The site on the N-terminal domain of this Streptomyces resolvase mixes exposed aliphatic and aromatic side chains with several arginines. A binder has to cover the greasy patches while accommodating the charges beside them.

Target sequence: MLLGYCRTSTADQNPDHQIDALLRNGVDRDNIHVDGASGAKASRPKLDLVMQLMREGDTLKVTRLDRLSRSVLHLVTLGADLRERGIGLHVIEQGIDTTTPPKLTPDQAELTQQLYGAREKTVQQIADMLNVPRFTVYGHLDRDKTVPRQPKKTAAAKP

Starting minibinder: SFLYFLFHLVINLGMSEKNAREAYQIAKNNGYSDKTILEVAQEEKDDGYEEFFDIMERVVKAQ

Predicted structure:
Amino acid sequence: MLLGYCRTSTADQNPDHQIDALLRNGVDRDNIHVDGASGAKASRPKLDLVMQLMREGDTLKVTRLDRLSRSVLHLVTLGADLRERGIGLHVIEQGIDTTTPPKLTPDQAELTQQLYGAREKTVQQIADMLNVPRFTVYGHLDRDKTVPRQPKKTAAAKP
Amino acid sequence: SFLYFLFHLVINLGMSEKNAREAYQIAKNNGYSDKTILEVAQEEKDDGYEEFFDIMERVVKAQ
């Protein structure tokens, strides 16, 4: 099931753009939940409700990350919680989509690591060449604690 | 990977020193060295996110 979340601010209290984007992305209007600007009360009861309603195989859709939170820590924590629960996250305007299956073939993944490791292409250039989102390319790179200089052309490491 | 995801949260949420400092702490708590953090930040600079690199470098050096 697809669930949508919108939040308005005191500066922009019109959710129509967000609602329209969610509708275009397949979210039924009845599954779109809106929190208003509640200045003195920083509560988000509709976000809390959505987080309780979601189940494994569901996808949460928002237009931008700052609809969910302006805290990096909160977003990382929320992202980890959704992943552990098997719930997808789609940030429509920012190209974040954890529900998309890996789009790189084993050969494309190997080429990605090879081009990146040889410093021939940036992540954005590789994404453009393969016509995939940057996050798909990132999912096939193992740079964190391994040697990025001379990779052995391996499949993506499991976490 | 996690570090790229973390940095792109900052890039998309807002490239402020507050957000960069939070991301730095999260990366350190997950076992990433300052060297690795700056190397990944340099990759974002090469992709055109020069402001993000400048902010992250300042945060790392302020430790």

Nothing here was measured at the bench; the structures and all effects on binding are a model's predictions. The binder has three helices and 63 residues, and every residue numbered above 63 belongs to the target. Each round modifies the best design so far, the parent, which is replaced only when a variant ranks higher.

## Round 1: Tyr32 and Asp47

Tyrosine 32, with no steady contact, goes to phenylalanine, and aspartate 47, which grazes Val123, to asparagine. Computed binding is about level. Asn47 hydrogen-bonds to the Val123 backbone, to no evident benefit.

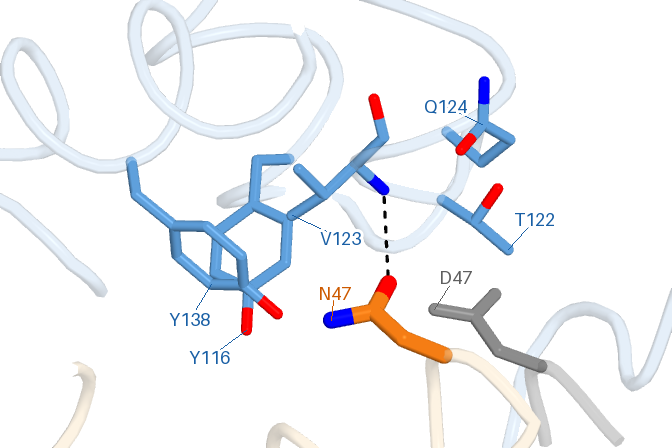
Aspartate 47 (gray) to asparagine (orange), with target residues including Val123 in blue. These views use one predicted model apiece and draw its polar contacts as dashes; the text follows the consensus of the predictions, so the two can differ.

## Round 2: Leu6 and Glu22

Leucine 6, lightly touching Val72 and Val76, goes to methionine, and glutamate 22, hydrogen-bonded to the Val72 backbone, to lysine. The variant ranks lower and cannot be placed reliably. Lysine's inability to accept that hydrogen bond may contribute.

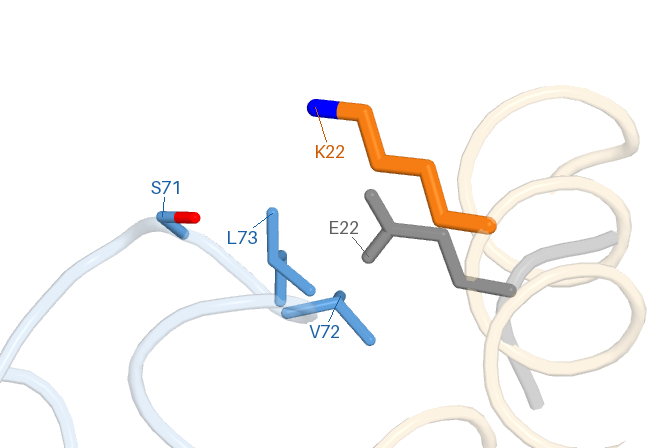
Glutamate 22 to lysine, beside Ser71, Val72 and Leu73.

## Round 3: His8 and Tyr32

Histidine 8, against Arg134, Phe135 and Tyr138, goes to tyrosine, and noncontacting tyrosine 32 to lysine. Computed binding goes up, and both changes stay. Tyr8 hydrogen-bonds to the Gln94 backbone and lies against Ile96 and Tyr138. Its longer reach is a plausible explanation, though neither change is tested alone.

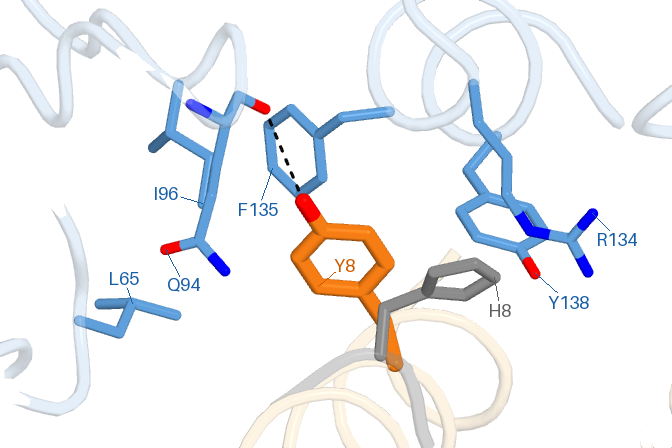
Histidine 8 to tyrosine, among Gln94, Ile96 and Tyr138.

## Round 4: Leu9 and Leu13

Leucine 9 goes to methionine and leucine 13 to phenylalanine. Both leucines touch Val72 and Leu75, and Leu13 also meets Asp66 and Arg70. Computed binding falls sharply, leaving no dependable arrangement. The patch may be too snug for these different shapes.

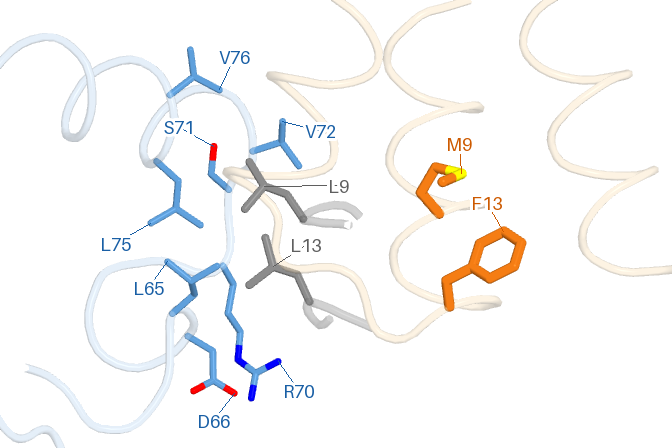
Leucine 9 to methionine and leucine 13 to phenylalanine, overlaid on the parent's pose near Val72 and Leu75.

## Round 5: Tyr4, Phe5 and Tyr8

Tyrosine 4 goes to isoleucine, phenylalanine 5 to leucine and tyrosine 8 to threonine. Between them, the rings contact Gln94, Ile96, Tyr116, Phe135 and Tyr138. This ranks below the parent. Some packing survives, but the tyrosines' hydrogen bonds to Tyr116 and Gln94 vanish, probably part of the cost.

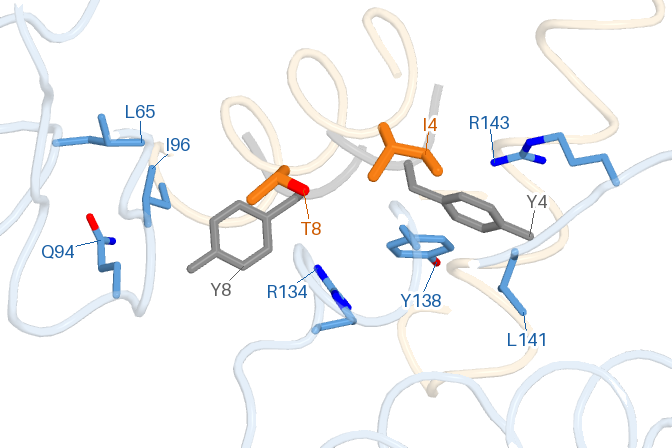
Tyrosine 4 to isoleucine and tyrosine 8 to threonine, near Ile96 and Tyr138.

## Round 6: Phe5, Asn12 and Glu43

Phenylalanine 5, on Phe135, goes to glutamate; asparagine 12, brushing Gln94, to glutamine; and glutamate 43, paired with Arg119 and Arg149, to aspartate. The trio ranks higher and becomes the parent. Glu5 forms a salt bridge with Arg83 while retaining Phe135, Gln12 engages Gln94, and Asp43 keeps Arg119 and adds Tyr116. Any of these could help.

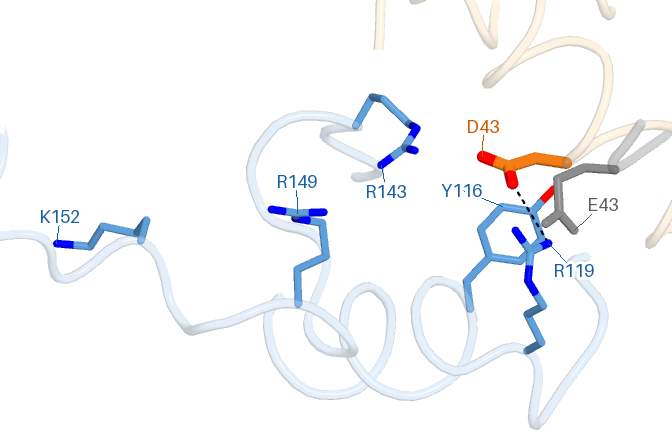
Glutamate 43 to aspartate, with Tyr116, Arg119 and Arg149.

## Round 7: Glu22 and Asp43

Glutamate 22, on the Val72 backbone, goes to arginine, and aspartate 43, on Tyr116 and Arg119, back to glutamate. Computed binding drops steeply, and the complex is no longer predicted with confidence. As in round 2, a positive charge at 22 is a suspect.

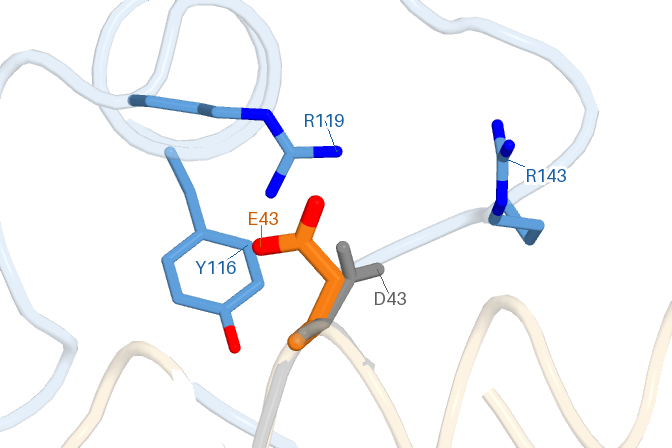
Aspartate 43 to glutamate, overlaid on the parent's pose near Tyr116 and Arg119.

## Round 8: Glu5 and Asp47

Glutamate 5, paired with Arg83, goes to methionine, and aspartate 47, now paired with Arg134, to leucine. The design ranks far lower, with no trustworthy placement. Removing two acids that complement target arginines is the likely cause.

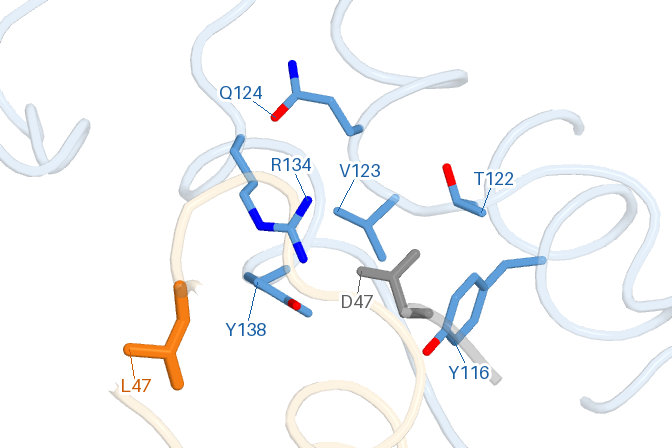
Aspartate 47 to leucine, overlaid on the parent's pose near Val123 and Arg134.

## Round 9: Leu6 and Glu44

Leucine 6, skimming Val72 and Val76, goes to phenylalanine, and glutamate 44, hydrogen-bonded to Tyr138, to aspartate. Computed binding goes down. Phe6 settles on both valines, but the shorter Asp44 hardly reaches Tyr138 and Glu5 loses Arg83, losses that seem to outweigh the added packing.

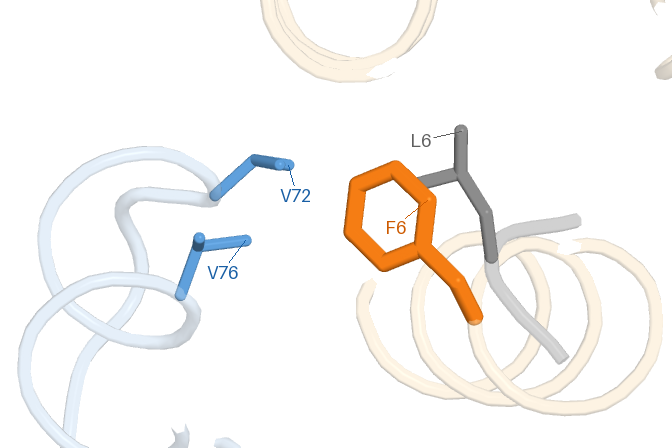
Leucine 6 to phenylalanine, beside Val72 and Val76.

## Round 10: Tyr4 and Val10

Tyrosine 4, against Tyr116, Tyr138, Leu141 and Arg143, goes to histidine, and valine 10, on Val72, to leucine. The result ranks far lower. The binder shifts, His4 keeps only the two tyrosines, and Leu10 scarcely meets Val72. A smaller ring at 4 or crowding at 10 could be responsible.

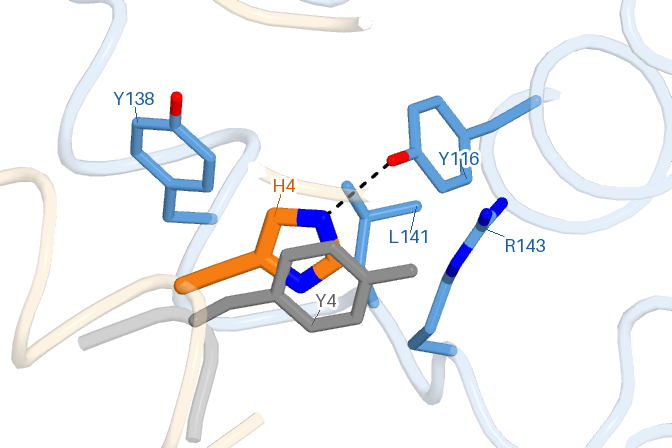
Tyrosine 4 to histidine, among Tyr116, Tyr138, Leu141 and Arg143.

## Round 11: Leu13 and Val40

Leucine 13, among Asp66, Arg70, Val72 and Leu75, goes to tyrosine, and valine 40, on Arg143, to aspartate. Computed binding plunges, and no convincing complex emerges. Again a ring at 13 may not fit, though Asp40 could also destabilize its helix.

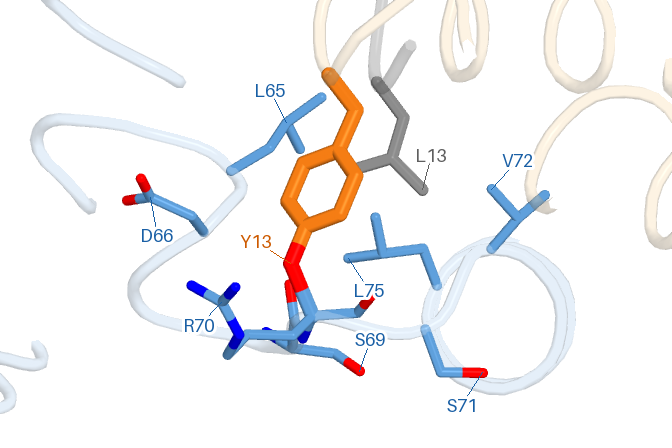
Leucine 13 to tyrosine, near Asp66, Arg70, Val72 and Leu75.

## Round 12: Glu44 and Tyr49

Glutamate 44 and tyrosine 49, hydrogen-bonded to Tyr138 and Arg134 respectively, both go to phenylalanine. Computed binding rises, and the pair is carried forward. Phe44 rests against Tyr138, while Phe49 only grazes Arg134 and Tyr138. Aromatic packing may more than repay the lost hydrogen bonds.

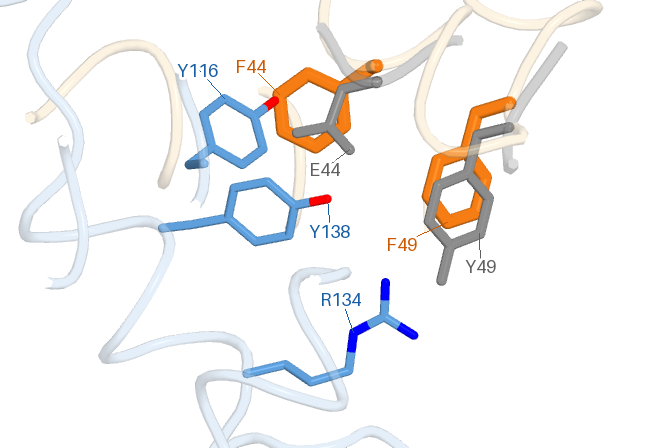
Glutamate 44 and tyrosine 49 to phenylalanine, with Arg134 and Tyr138.

## Round 13: Asn19 and Glu22

Asparagine 19, on Val72, and glutamate 22, bonded to the Val72 and Leu73 backbone, both go to aspartate. The ranking hardly moves, so the parent stays. Asp22 loses its hydrogen bonds but Asp19 makes one to Val72, suggesting that one acid substitutes for the other.

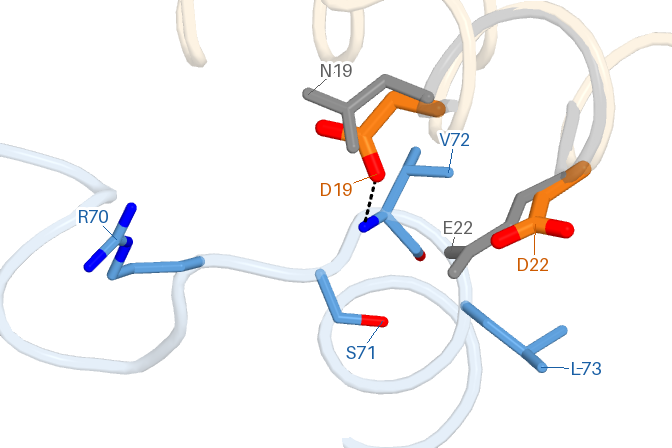
Asparagine 19 and glutamate 22 to aspartate, beside Val72 and Leu73.

## Round 14: Phe2 and Ile26

Phenylalanine 2, just reaching Val76, goes to tryptophan, and isoleucine 26, on Val72 and Leu73, to valine. This ranks lower. Trp2 finds no steady partner and Val26 only brushes Leu73, so thinner hydrophobic cover probably explains it.

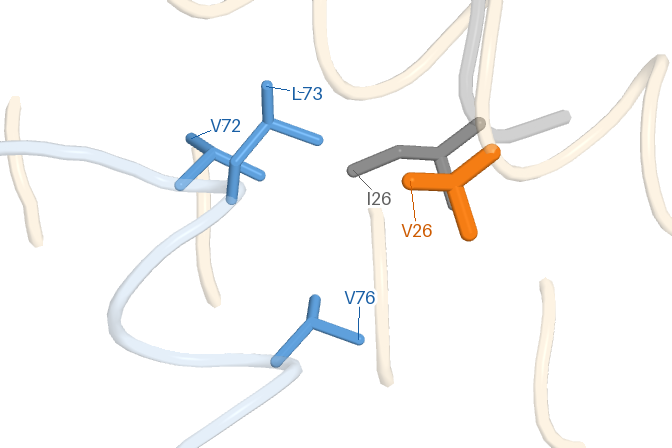
Isoleucine 26 to valine, with Val72, Leu73 and Val76.

## Round 15: Ser1 and Phe44

Serine 1, hydrogen-bonded to the backbone of Tyr138, Gly139 and Leu141, goes to tyrosine, and phenylalanine 44, on Tyr138, to isoleucine. Computed binding goes down heavily. Of those bonds, Tyr1 keeps just one, to Leu141; Ile44 nearly loses Tyr138, and Tyr8 releases Gln94 and Ile96. The network around Tyr138 appears to loosen.

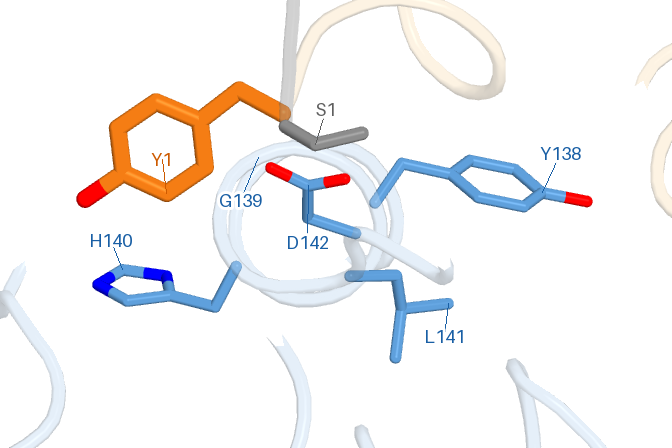
Serine 1 to tyrosine, near Gly139, His140 and Leu141.

## Round 16: Val10 and Lys32

Valine 10, on Val72, goes to alanine, and noncontacting lysine 32 back to tyrosine. The variant ranks higher, and both changes are kept. Ala10 still touches Val72, Phe2 gains Val76, and Lys18 bonds to the Arg70 backbone. Alanine may allow closer seating; Tyr32 has no steady contact but could act through the fold.

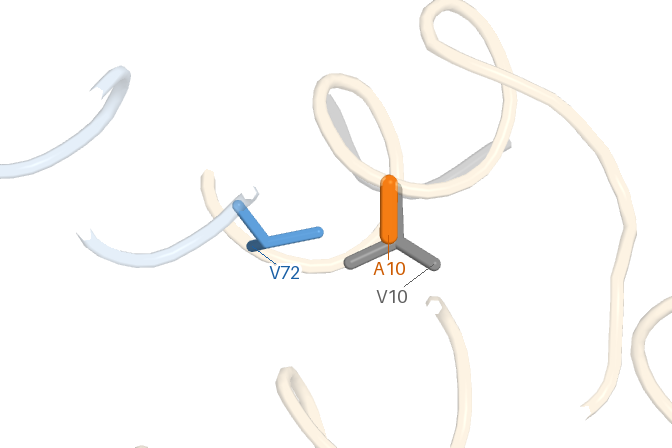
Valine 10 to alanine, beside Val72.

## Round 17: Glu17, Ala20 and Asp43

Glutamate 17 goes to lysine and alanine 20 to tyrosine, both off the interface, while aspartate 43, on Tyr116 and Arg119, goes to glutamate. Computed binding declines. Glu43 trades Arg119 for Arg143, Ala10 loses Val72 and Lys18 loses Arg70, but the contacts do not single out a cause.

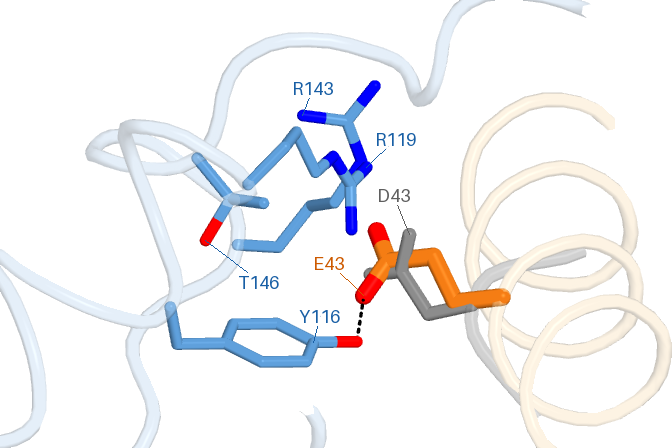
Aspartate 43 to glutamate, with Tyr116, Arg119 and Arg143.

## What the target wants

The best design comes from round 16. It ranks far above the start, with a confidently predicted interface.

Final sequence: SFLYELFYLAIQLGMSEKNAREAYQIAKNNGYSDKTILEVAQDFKDDGFEEFFDIMERVVKAQ

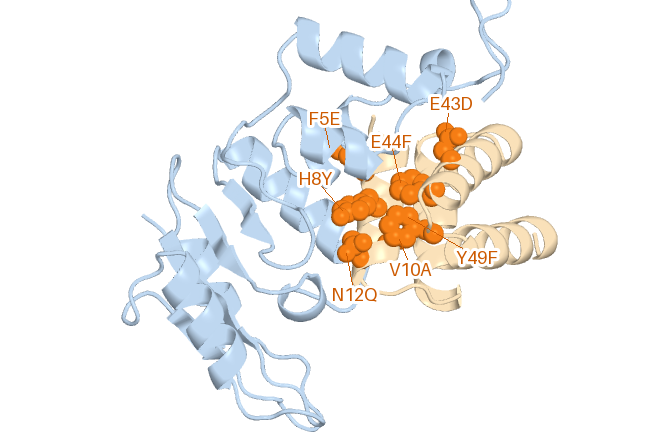
The final complex, target pale blue and binder pale orange, with side chains that differ from the start as orange spheres.

Every round combines changes, so preferences at single positions are inferences. Around Tyr138, the predictions favor aromatic rings at binder positions 4, 8 and 44, with Tyr8 also bonding to Gln94 and Ser1 holding the nearby backbone. Across the patch from Leu65 to Val76 they favor aliphatic side chains: Leu9, Leu13, Ile26 and a small Ala10. They also favor an acid facing the Val72 backbone, here Glu22, and acids at 5, 43 and 47, near Arg83, Arg119 and Arg134.

The lower-ranked variants argue against rings at 13, extra bulk at 1 or 10, positive charge at 22, shrinking the tyrosines at 4 and 8, and exchanging the acids at 5 and 47 for hydrophobic side chains.